Design review: a four-helix minibinder against an XRE-family transcriptional regulator

Target sequence: MATDDSPQAAFARFVRRAVDDAKNARGWTVNDLASETGVGRSTLFRWLAGDWHDYPELAKVQNFCAALDVPVSAAFRALNMPGRTPGMTARPSRVDKDLQVILDRLTDPTVSAAEKRHIREALRRLATRPIRKTA
Starting binder sequence: SPEDEDDQKLVSFIKSLLRNAARDPEFAEILIESPDSTMEQLIRGMSMSEENKEIAIALERYIKERLKNQ

The predicted pose of the binder on its target:
């Protein structure tokens, strides 16, 4: 039983859109959806109805998104997890251009396997050592 | 190769977070306020190696902290 702008209502709208797209593109029923996504029919109906209290199991959400070719980030947005502080506004930001360059190198086919290993090590180090170097 | 495909999954996920946070203030807000356990559960359900899942979890937290500290 969802209220306006609740995570339950937002996720229900996301699920309904994804389901409708699958019906239109593929002719699937809800039973077909359950079979293809691995998400049980009762779970799908609870999602559509907004009938949950704890956040949906994210492994099930990912299976749903993968089967329907929907980005997981769209599901995350629909879950509306952080809407508890309406006055707090994150600004559009440029997060670390250096991180983006490093990520590009990891998928660059001209970069050696040894260098890719060093890149993964660097990424792990970034993650385990908080760095507070800002201009 | 399987390792290259695995790295592509990691990179694609992290770039998606960066791109959406940079151009969508609502997405950035959602990411900042999301519980760490929720993001970890999402990442652990992805189809990639455990090494790259650990990196993805760590990078998601790094990005979240950078956004909080702007």
């Amino acid at each position: 039983m969802a209220t306006d702008d609740s995570p339950q209502a937002a996720f229900a709208r996301f699920v309904r859109r994804a389901v409708d797209d699958a019906k239109n593109a593929r002719g699937w029923t809800v039973n077909d959806l359950a079979s293809e996504t691995g998400v049980g029919r009762s779970t799908l109906f609870r999602w559509l109805a907004g009938d949950w209290h704890d956040y949906p199991e994210l492994a099930k959400v990912q299976n749903f998104c993968a089967a329907l070719d929907v980005p997981v980030s769209a599901a995350f947005r629909a879950l509306n997890m952080p809407g508890r502080t309406p006055g707090m506004t994150a600004r559009p930001s440029r997060v670390d251009k250096d991180l983006q360059v490093i990520l590009d190198r990891l998928t660059d086919p001209t970069v050696s396997a040894a260098e890719k290993r060093h890149i993964r090590e660097a990424l792990r180090r970034l993650a385990t050592r908080p760095i507070r170097k800002t201009a | 190769s399987p390792e290259d495909e695995d790295d592509q999954k990691l990179v694609s996920f992290i770039k998606s977070l960066l791109r959406n946070a940079a151009r969508d203030p609502e997405f950035a807000e959602i990411l900042i306020e999301s519980p760490d356990s929720t993001m970890e559960q999402l990442i652990r359900g992805m189809s990639m190696s455990e090494e790259n899942k650990e990196i993805a979890i760590a990078l998601e937290r790094y990005i979240k902290e950078r956004l909080k500290n702007q």

Phe76 is the landmark of this site, an exposed aromatic ring on a helix of the target. The target is a transcriptional regulator from Micromonosporaceae with an XRE-family helix-turn-helix domain, and the sequence shown may be one domain of it. The binder is a 70-residue minibinder. Every structure and binding effect described here was computed, not measured; plausible as they may be, they are predictions only.

In the starting model, Phe27 and Ile30 on the binder's second helix met target Phe76, while Leu42 on the third helix rested against target Leu58. The first helix laid Val11, Ile14 and Leu18 along a greasy strip of the target that includes Leu99, Leu103 and Leu106. Around that strip sat charged pairs: binder Asp4 with target Lys116, binder Asp7 with target Arg120, and binder Lys15 with target Asp104. The fourth helix added Ile55, Leu59 and Tyr62 near target Leu99, Leu123 and Leu126, with Glu51 facing target Arg120 and Arg124. Each step below was built on the template, meaning the best design so far, and compared with it.

Step 1. Pro25→Ile, at the start of the binder's second helix, was predicted to be neutral, so the template stayed as it was. Pro25 made only slight contact with target Ala90, and Ile25 did no more. Nearby, binder Glu26 picked up a hydrogen bond to target Ser73. The likely reason for the flat result is that the larger side chain found no new surface to cover.

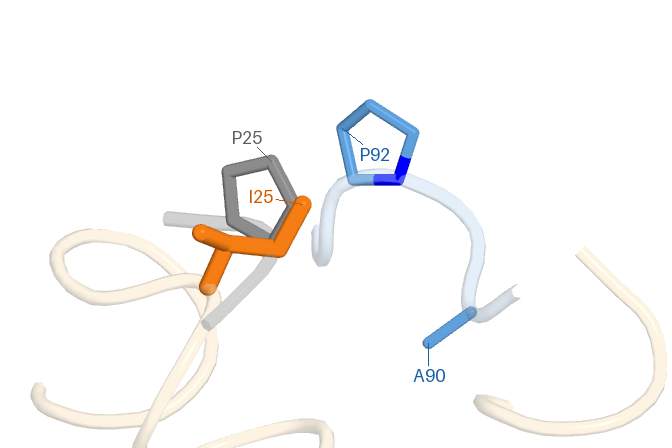
Close-up of Pro25→Ile, with the old side chain in gray, the new one in orange, and target residues Ala90 and Pro92 in blue. Here and below, any dashes link polar atoms that lie close in one sampled model; the description keeps to bonds found in a majority of the models.

Step 2. Met39→Phe, on the third helix, was predicted to be beneficial and became part of the template. Met39 had grazed target Leu58; Phe39 lightly touched target Phe76 instead. On the fourth helix, Ala58 lost its contact with target Ala127 and Leu59 its contact with target Leu123. The new contact was slight, so the explanation is tentative: an aromatic side chain may simply suit the neighborhood of another aromatic ring.

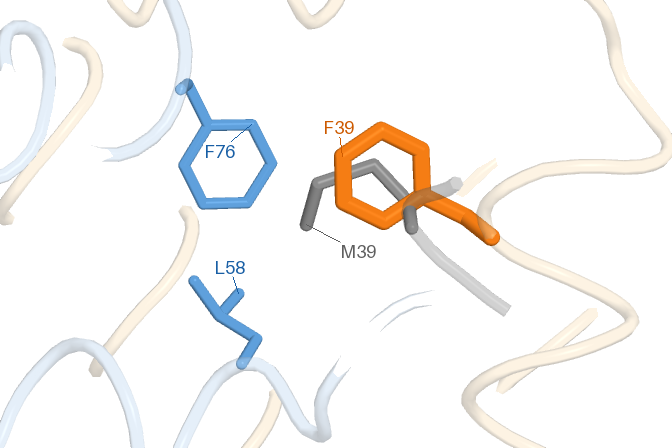
Close-up of Met39→Phe, with target residues Leu58 and Phe76 drawn.

Step 3. Leu42→Met, one helical turn further along the same helix, had a large positive predicted effect, and the template now carried Phe39 and Met42. Leu42 had been resting on target Tyr55. Met42 covered Tyr55, Leu58 and Phe76, and its backbone formed a hydrogen bond with the backbone of Leu58. On the first helix, Phe13 reached target Ala59, the backbone of Leu17 bonded to target Gln62, and Asp24 bonded to the backbone of target Val72. Contacts from Leu59 to target Ala127 and from Arg66 to target Val95 were lost. Methionine's longer, more flexible side chain probably helped it span all three target residues.

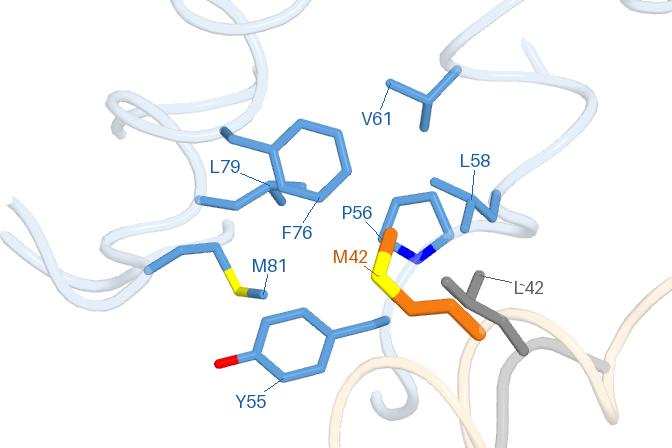
Close-up of Leu42→Met, with target residues Tyr55, Pro56, Leu58, Val61, Phe76, Leu79 and Met81 drawn.

Step 4. Ser16→Ala, on the first helix, was predicted to bind worse, and the template was kept. Ser16 had sat lightly beside target Gln62, whereas Ala16 rested on target Leu58. Leu17 also moved onto Leu58, but its backbone hydrogen bond to Gln62 disappeared, along with the Phe13 contact to Ala59 and the Asp24 bond to Val72. Alanine has no polar group to offer near Gln62, which may be part of the cost.

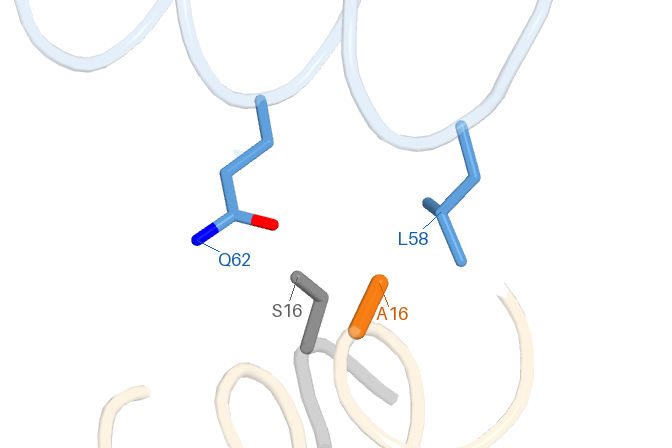
Close-up of Ser16→Ala, with target residues Leu58 and Gln62 drawn.

Step 5. Phe39→Met and Gln70→Ser were made together, and the pair was computed to be strongly unfavorable; neither was carried forward. Phe39 by now covered target Leu58, Phe76 and Met81, and Met39 kept only Phe76. At the binder's tail, Gln70 left target Ser93, and Ser70 merely brushed Arg91. Also lost were contacts from Gln8 to target Thr107 and from Glu29 to target Arg84, and the Gln41 hydrogen bond to target Asp54. The loss of hydrophobic cover at position 39 may have contributed, but this step alone could not divide the blame.

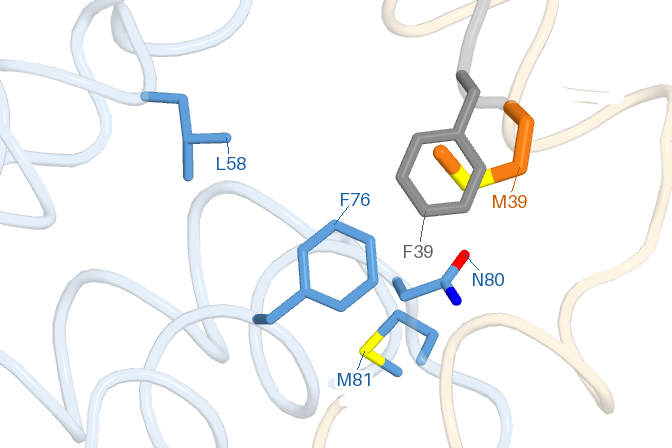
Close-up of Phe39→Met, with target residues Leu58, Phe76, Asn80 and Met81 drawn.

Step 6. Met46→Gln, in the loop after the third helix, had a negative predicted effect and was dropped. Met46 had lain against target Glu57 and Ala59; Gln46 kept Glu57 but lost Ala59. On the first helix, Ser16 gained a hydrogen bond to target Gln62, while Asn20 and the backbone of Leu17 lost theirs to the same residue. A plausible reading is that nonpolar methionine suits Ala59 better than a polar amide does.

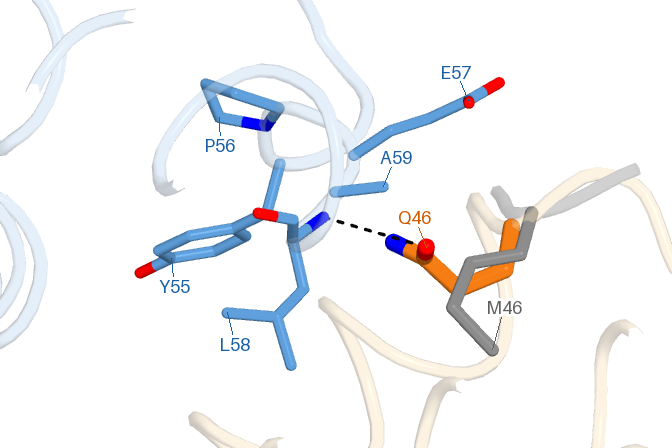
Close-up of Met46→Gln, with target residues Tyr55, Pro56, Glu57, Leu58 and Ala59 drawn.

Step 7. Ile30→Val, on the second helix, was predicted to be strongly deleterious, leaving the template unchanged. Ile30 had filled space against target Ser73 and Phe76. Val30 still met Phe76 and also touched Arg77, but it let go of Ser73. Thr38 gained a hydrogen bond to target Asn80, yet Asn20 and the backbone of Leu17 lost their bonds to target Gln62. Valine is one carbon shorter than isoleucine, so it probably filled the space beside Phe76 less well.

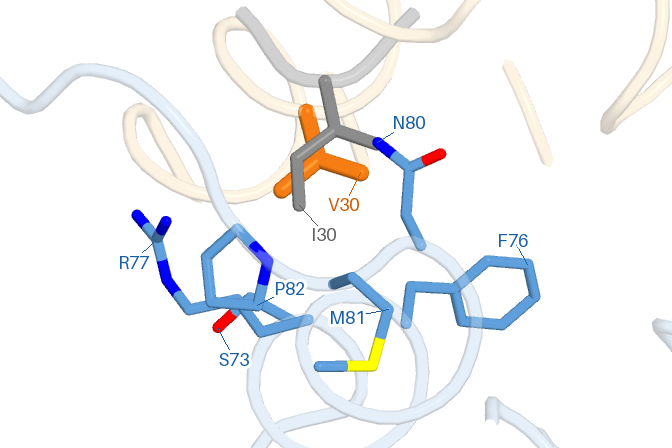
Close-up of Ile30→Val, with target residues Ser73, Phe76, Arg77, Asn80, Met81 and Pro82 drawn.

Step 8. Glu33→Leu, near the end of the second helix, was predicted to be neutral and was not adopted. Glu33 was in light contact with target Pro82, Gly83 and Arg84 in this model, while Leu33 settled on Gly83. Ile30 gained contact with target Met81, but Glu29 lost target Arg84 and Ile55 lost target Leu123. With so little at stake at position 33 before the change, a small effect is unsurprising.

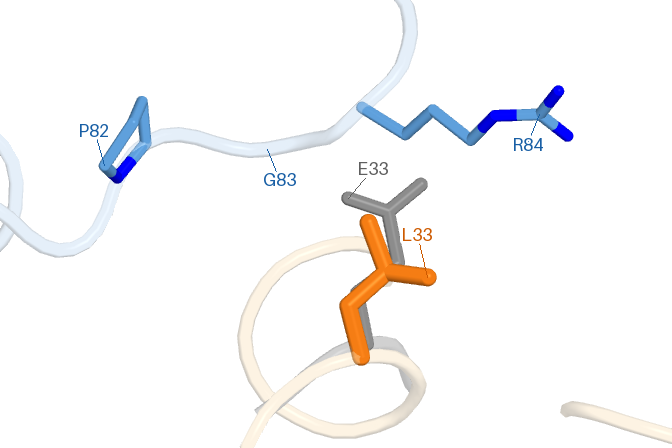
Close-up of Glu33→Leu, with target residues Pro82, Gly83 and Arg84 drawn.

Step 9. Asn20→His, on the first helix, was computed to be highly unfavorable, and asparagine stayed. Asn20 had done two jobs, hydrogen bonding to target Gln62 and resting on target Val72. His20 kept the second and lost the first. The backbone bond from Leu17 to Gln62 and the bond from Asp24 to the backbone of Val72 went as well. The bulkier ring probably does not fit where the compact amide did.

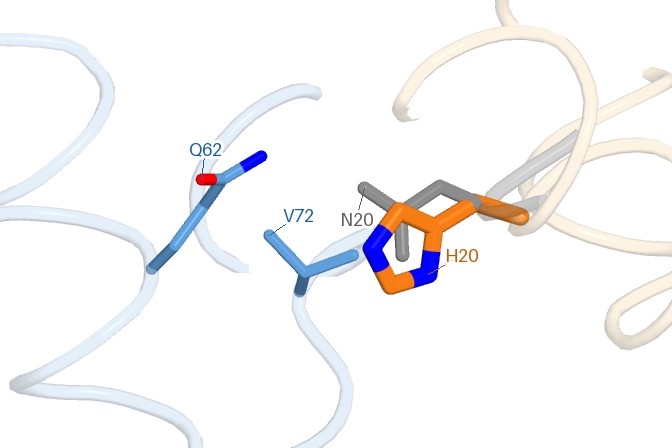
Close-up of Asn20→His, with target residues Gln62 and Val72 drawn.

Step 10. Glu29→Ala, on the second helix, was predicted to bind better, so Ala29 joined Phe39 and Met42 in the template. Glu29 had lain along target Arg84 and Ala90, and Ala29 contacted target Met88 and Thr89 instead. Neighboring Pro25 now touched Thr89 and shared a backbone hydrogen bond with target Ala90, and the backbone of Phe13 bonded to target Gln62. It seems that a small, nonpolar side chain let this part of the helix sit well against the target loop, even at the price of an acid near Arg84.

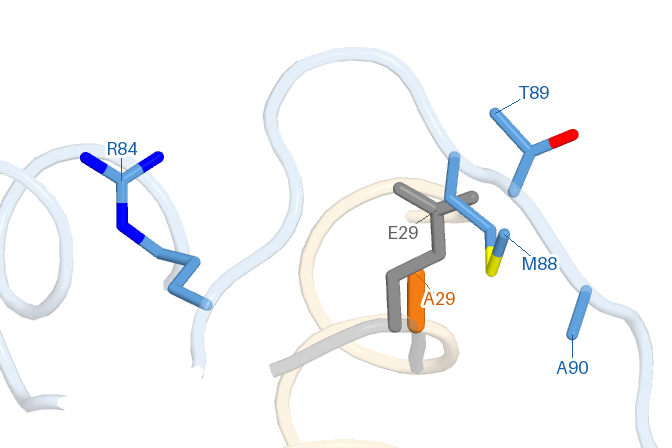
Close-up of Glu29→Ala, with target residues Arg84, Met88, Thr89 and Ala90 drawn.

Step 11. Glu33→Arg returned to position 33, and again the predicted effect was neutral, with no change to the template. In the current model Glu33 hydrogen bonded to both the side chain and the backbone of target Thr85 and also touched Met88. Arg33 lost all of this and placed its positive charge close to that of target Arg84. Pro25 lost its contacts with Thr89 and Ala90 too, while Ile32 gained Met88. These changes look costly, and the contacts do not explain why the prediction stayed level.

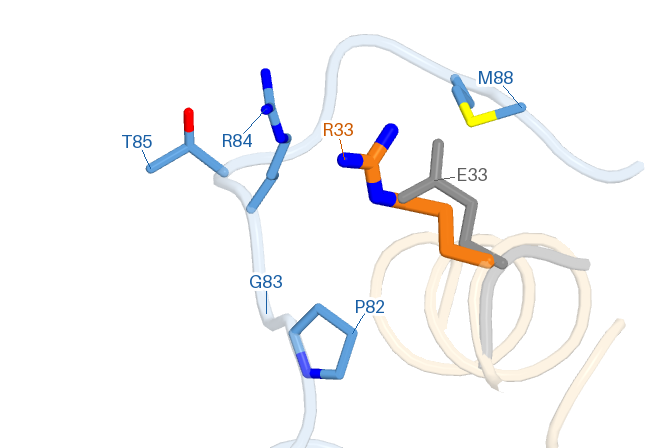
Close-up of Glu33→Arg, with target residues Pro82, Gly83, Arg84, Thr85 and Met88 drawn.

Step 12. Gln70→Ser, this time on its own, was predicted to be neutral, and glutamine was retained. Gln70 had rested on target Ser93; Ser70 instead made a hydrogen bond to target Arg91 through its backbone. One modest contact seems to have been exchanged for another. The result also suggests that Phe39→Met caused most of the loss in step 5, although the template had changed in between.

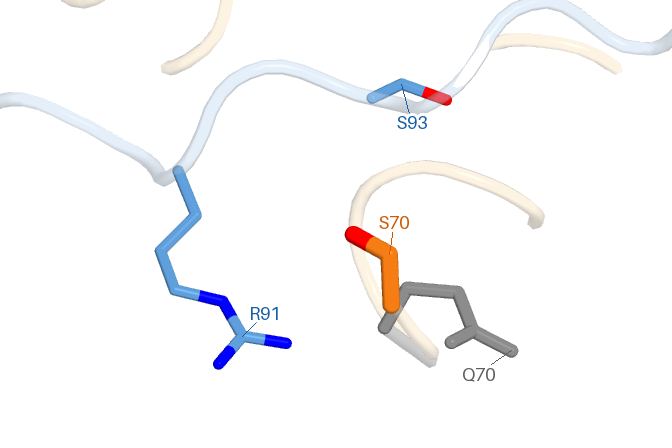
Close-up of Gln70→Ser, with target residues Arg91 and Ser93 drawn.

Step 13. Leu18→Thr, in the middle of the first helix, had a large negative predicted effect and was rejected. Leu18 had covered target Asp96, Leu99 and Gln100, whereas Thr18 reached only target Val95. Phe13 lost its contact with target Ala59, and the backbones of Phe13 and Leu17 both lost their hydrogen bonds to target Gln62. Threonine is probably too short to cover the surface that leucine had covered.

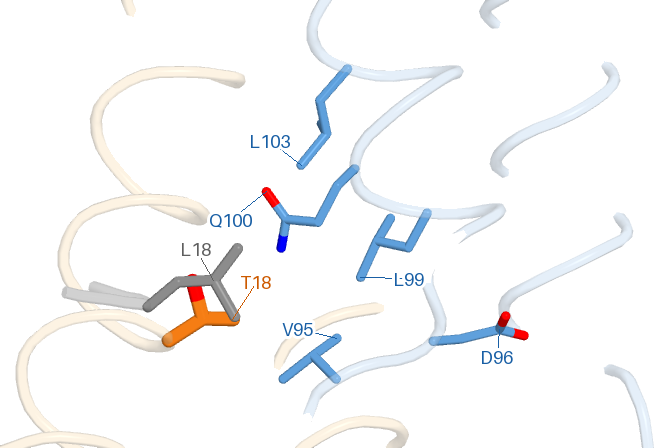
Close-up of Leu18→Thr, with target residues Val95, Asp96, Leu99, Gln100 and Leu103 drawn.

Step 14. Glu3→Ile, near the binder's start, was predicted to be neutral, and the template stood. Glu3 had formed a salt bridge with target Arg120, while Ile3 had no lasting contact with the target. Losing a charge pair might be expected to hurt, but Arg120 lies close to other binder acids, including Asp7, which may have softened the loss.

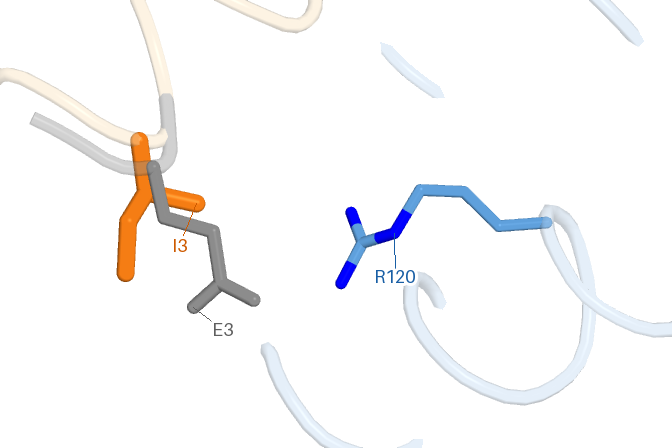
Close-up of Glu3→Ile, with target residue Arg120 drawn.

Step 15. Leu10→Phe and Leu18→Gln, both on the first helix, were introduced together and predicted to be beneficial, so both entered the template. Leu10 had only brushed target Leu106, but Phe10 covered Leu106 and Leu123. Gln18 kept contact with target Leu99 and hydrogen bonded to the backbone of Asp96. Lys15 gained target Gln100 and Arg66 gained Asp96, while Glu3 and Glu51 lost their salt bridges with Arg120. The wider hydrophobic cover from Phe10 is one possible source of the gain, but the two mutations were never separated.

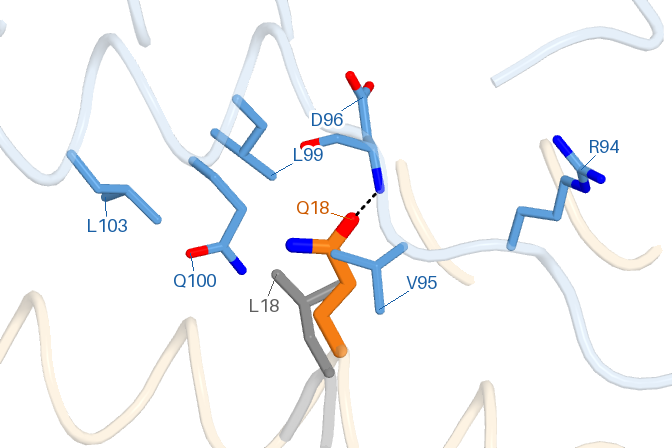
Close-up of Leu18→Gln, with target residues Arg94, Val95, Asp96, Leu99, Gln100 and Leu103 drawn.

Step 16. Tyr62→Arg, on the fourth helix, was computed to be neutral and was not carried forward. Both side chains lay across target Leu126, Ala127 and Ile131. Tyr62 also hydrogen bonded to target Asp96, whereas Arg62 bonded to the backbone of Leu126 and Arg129. That put two positive charges near each other, at binder Arg62 and target Arg129, which may have offset the new bonds.

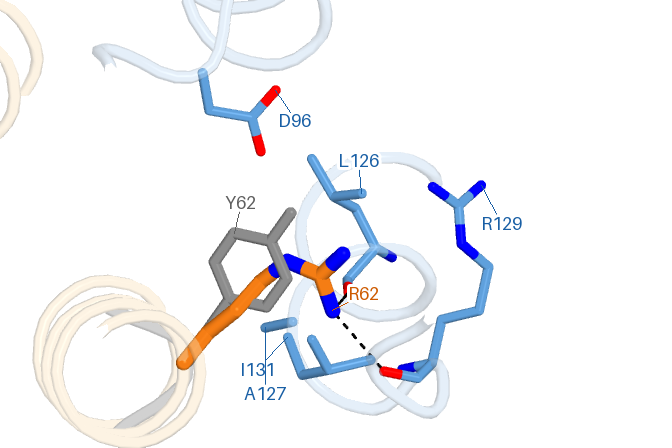
Close-up of Tyr62→Arg, with target residues Asp96, Leu126, Ala127, Arg129 and Ile131 drawn.

Step 17. Ile55→Trp, also on the fourth helix, was predicted to bind far worse, and isoleucine stayed. Both side chains touched the same target residues, Arg120, Leu123 and Arg124. Elsewhere, Asp7 lost its contact with target Leu106, and Met42 lost its backbone hydrogen bond with target Leu58. The local contacts alone do not account for the drop; tryptophan's much greater bulk may have strained the fit.

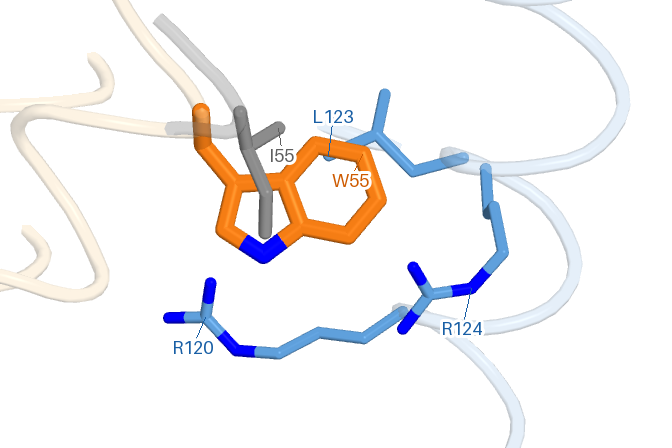
Close-up of Ile55→Trp, with target residues Arg120, Leu123 and Arg124 drawn.

Step 18. Asn69→Asp, at the end of the fourth helix, was predicted to be strongly deleterious and was set aside. Asn69 had lightly touched target Ile131, and Asp69 did the same while also grazing Lys133. An acid near a lysine would normally be expected to help. The only contact lost was distant, the Asp24 hydrogen bond to the backbone of target Val72, so the size of the penalty remains unexplained.

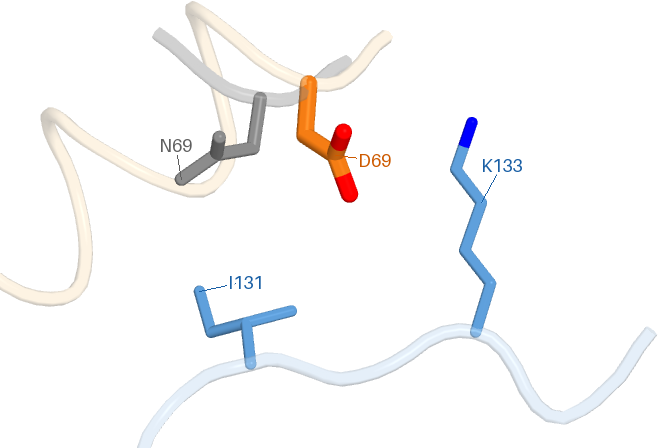
Close-up of Asn69→Asp, with target residues Ile131 and Lys133 drawn.

Step 19. Asn20→Gln and Arg23→Lys, both on the first helix, were tried together and had a large negative predicted effect; neither was kept. Gln20 preserved both the hydrogen bond to target Gln62 and the contact with Val72. Arg23 had only grazed target Pro92, and Lys23 had no steady contact. Phe13 lost target Ala59 and its backbone bond to Gln62, and Ser16 also lost Gln62. Like histidine in step 9, glutamine is larger than asparagine, which may have disturbed a tight fit, though the share due to Lys23 is unknown.

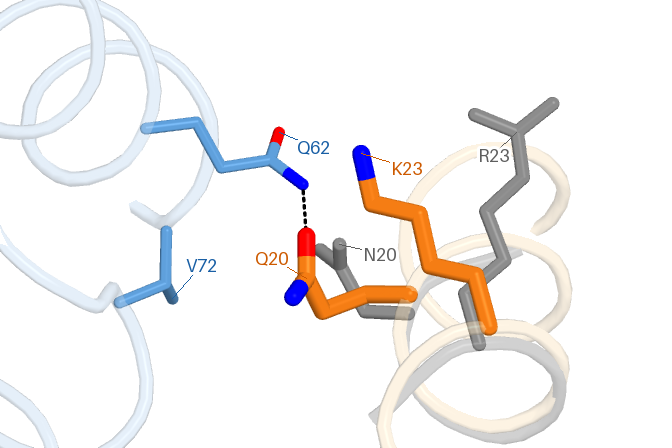
Close-up of Asn20→Gln and Arg23→Lys, with target residues Gln62 and Val72 drawn.

The best design was therefore the template from step 15, the starting binder with Leu10→Phe, Leu18→Gln, Glu29→Ala, Met39→Phe and Leu42→Met. It was predicted to bind far better than the start, with a confidently modelled interface.

Final binder sequence: SPEDEDDQKFVSFIKSLQRNAARDPEFAAILIESPDSTFEQMIRGMSMSEENKEIAIALERYIKERLKNQ

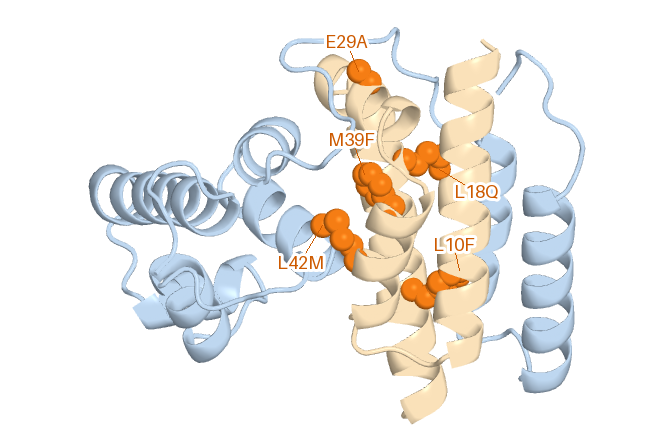
The whole final complex, with the target in pale blue, the binder in pale orange, and the side chains that differ from the start shown as orange spheres.

What this target wants from a binder, as far as the predictions go, begins with hydrophobic cover around Tyr55, Leu58 and Phe76. They favor phenylalanine at binder position 39, methionine at 42 and 46, and isoleucine rather than the shorter valine at 30. Beside this patch, around Gln62 and Val72, they favor keeping Asn20 and Ser16. Both larger replacements at position 20 did badly, though one came with a second mutation.

Along Leu99, Leu106 and Leu123, the predictions favor side chains long enough to keep contact. Phe10 and Gln18 did well as a pair, their separate merits unknown, while threonine at 18 did poorly. Ile55 is better left alone than enlarged to tryptophan. Against the loop at Met88 and Thr89, small, nonpolar Ala29 was favored over glutamate.

Positions 3, 25, 33, 62 and 70 tolerated the replacements tried, which makes them reasonable places to adjust other properties. Asn69 is a warning in the other direction: its contacts are slight, yet the change to aspartate was predicted to be costly. The predictions advise against shortening the side chains that cover the hydrophobic patches, crowding positions 20 and 55, and assuming that an added charge near an opposite one will pay.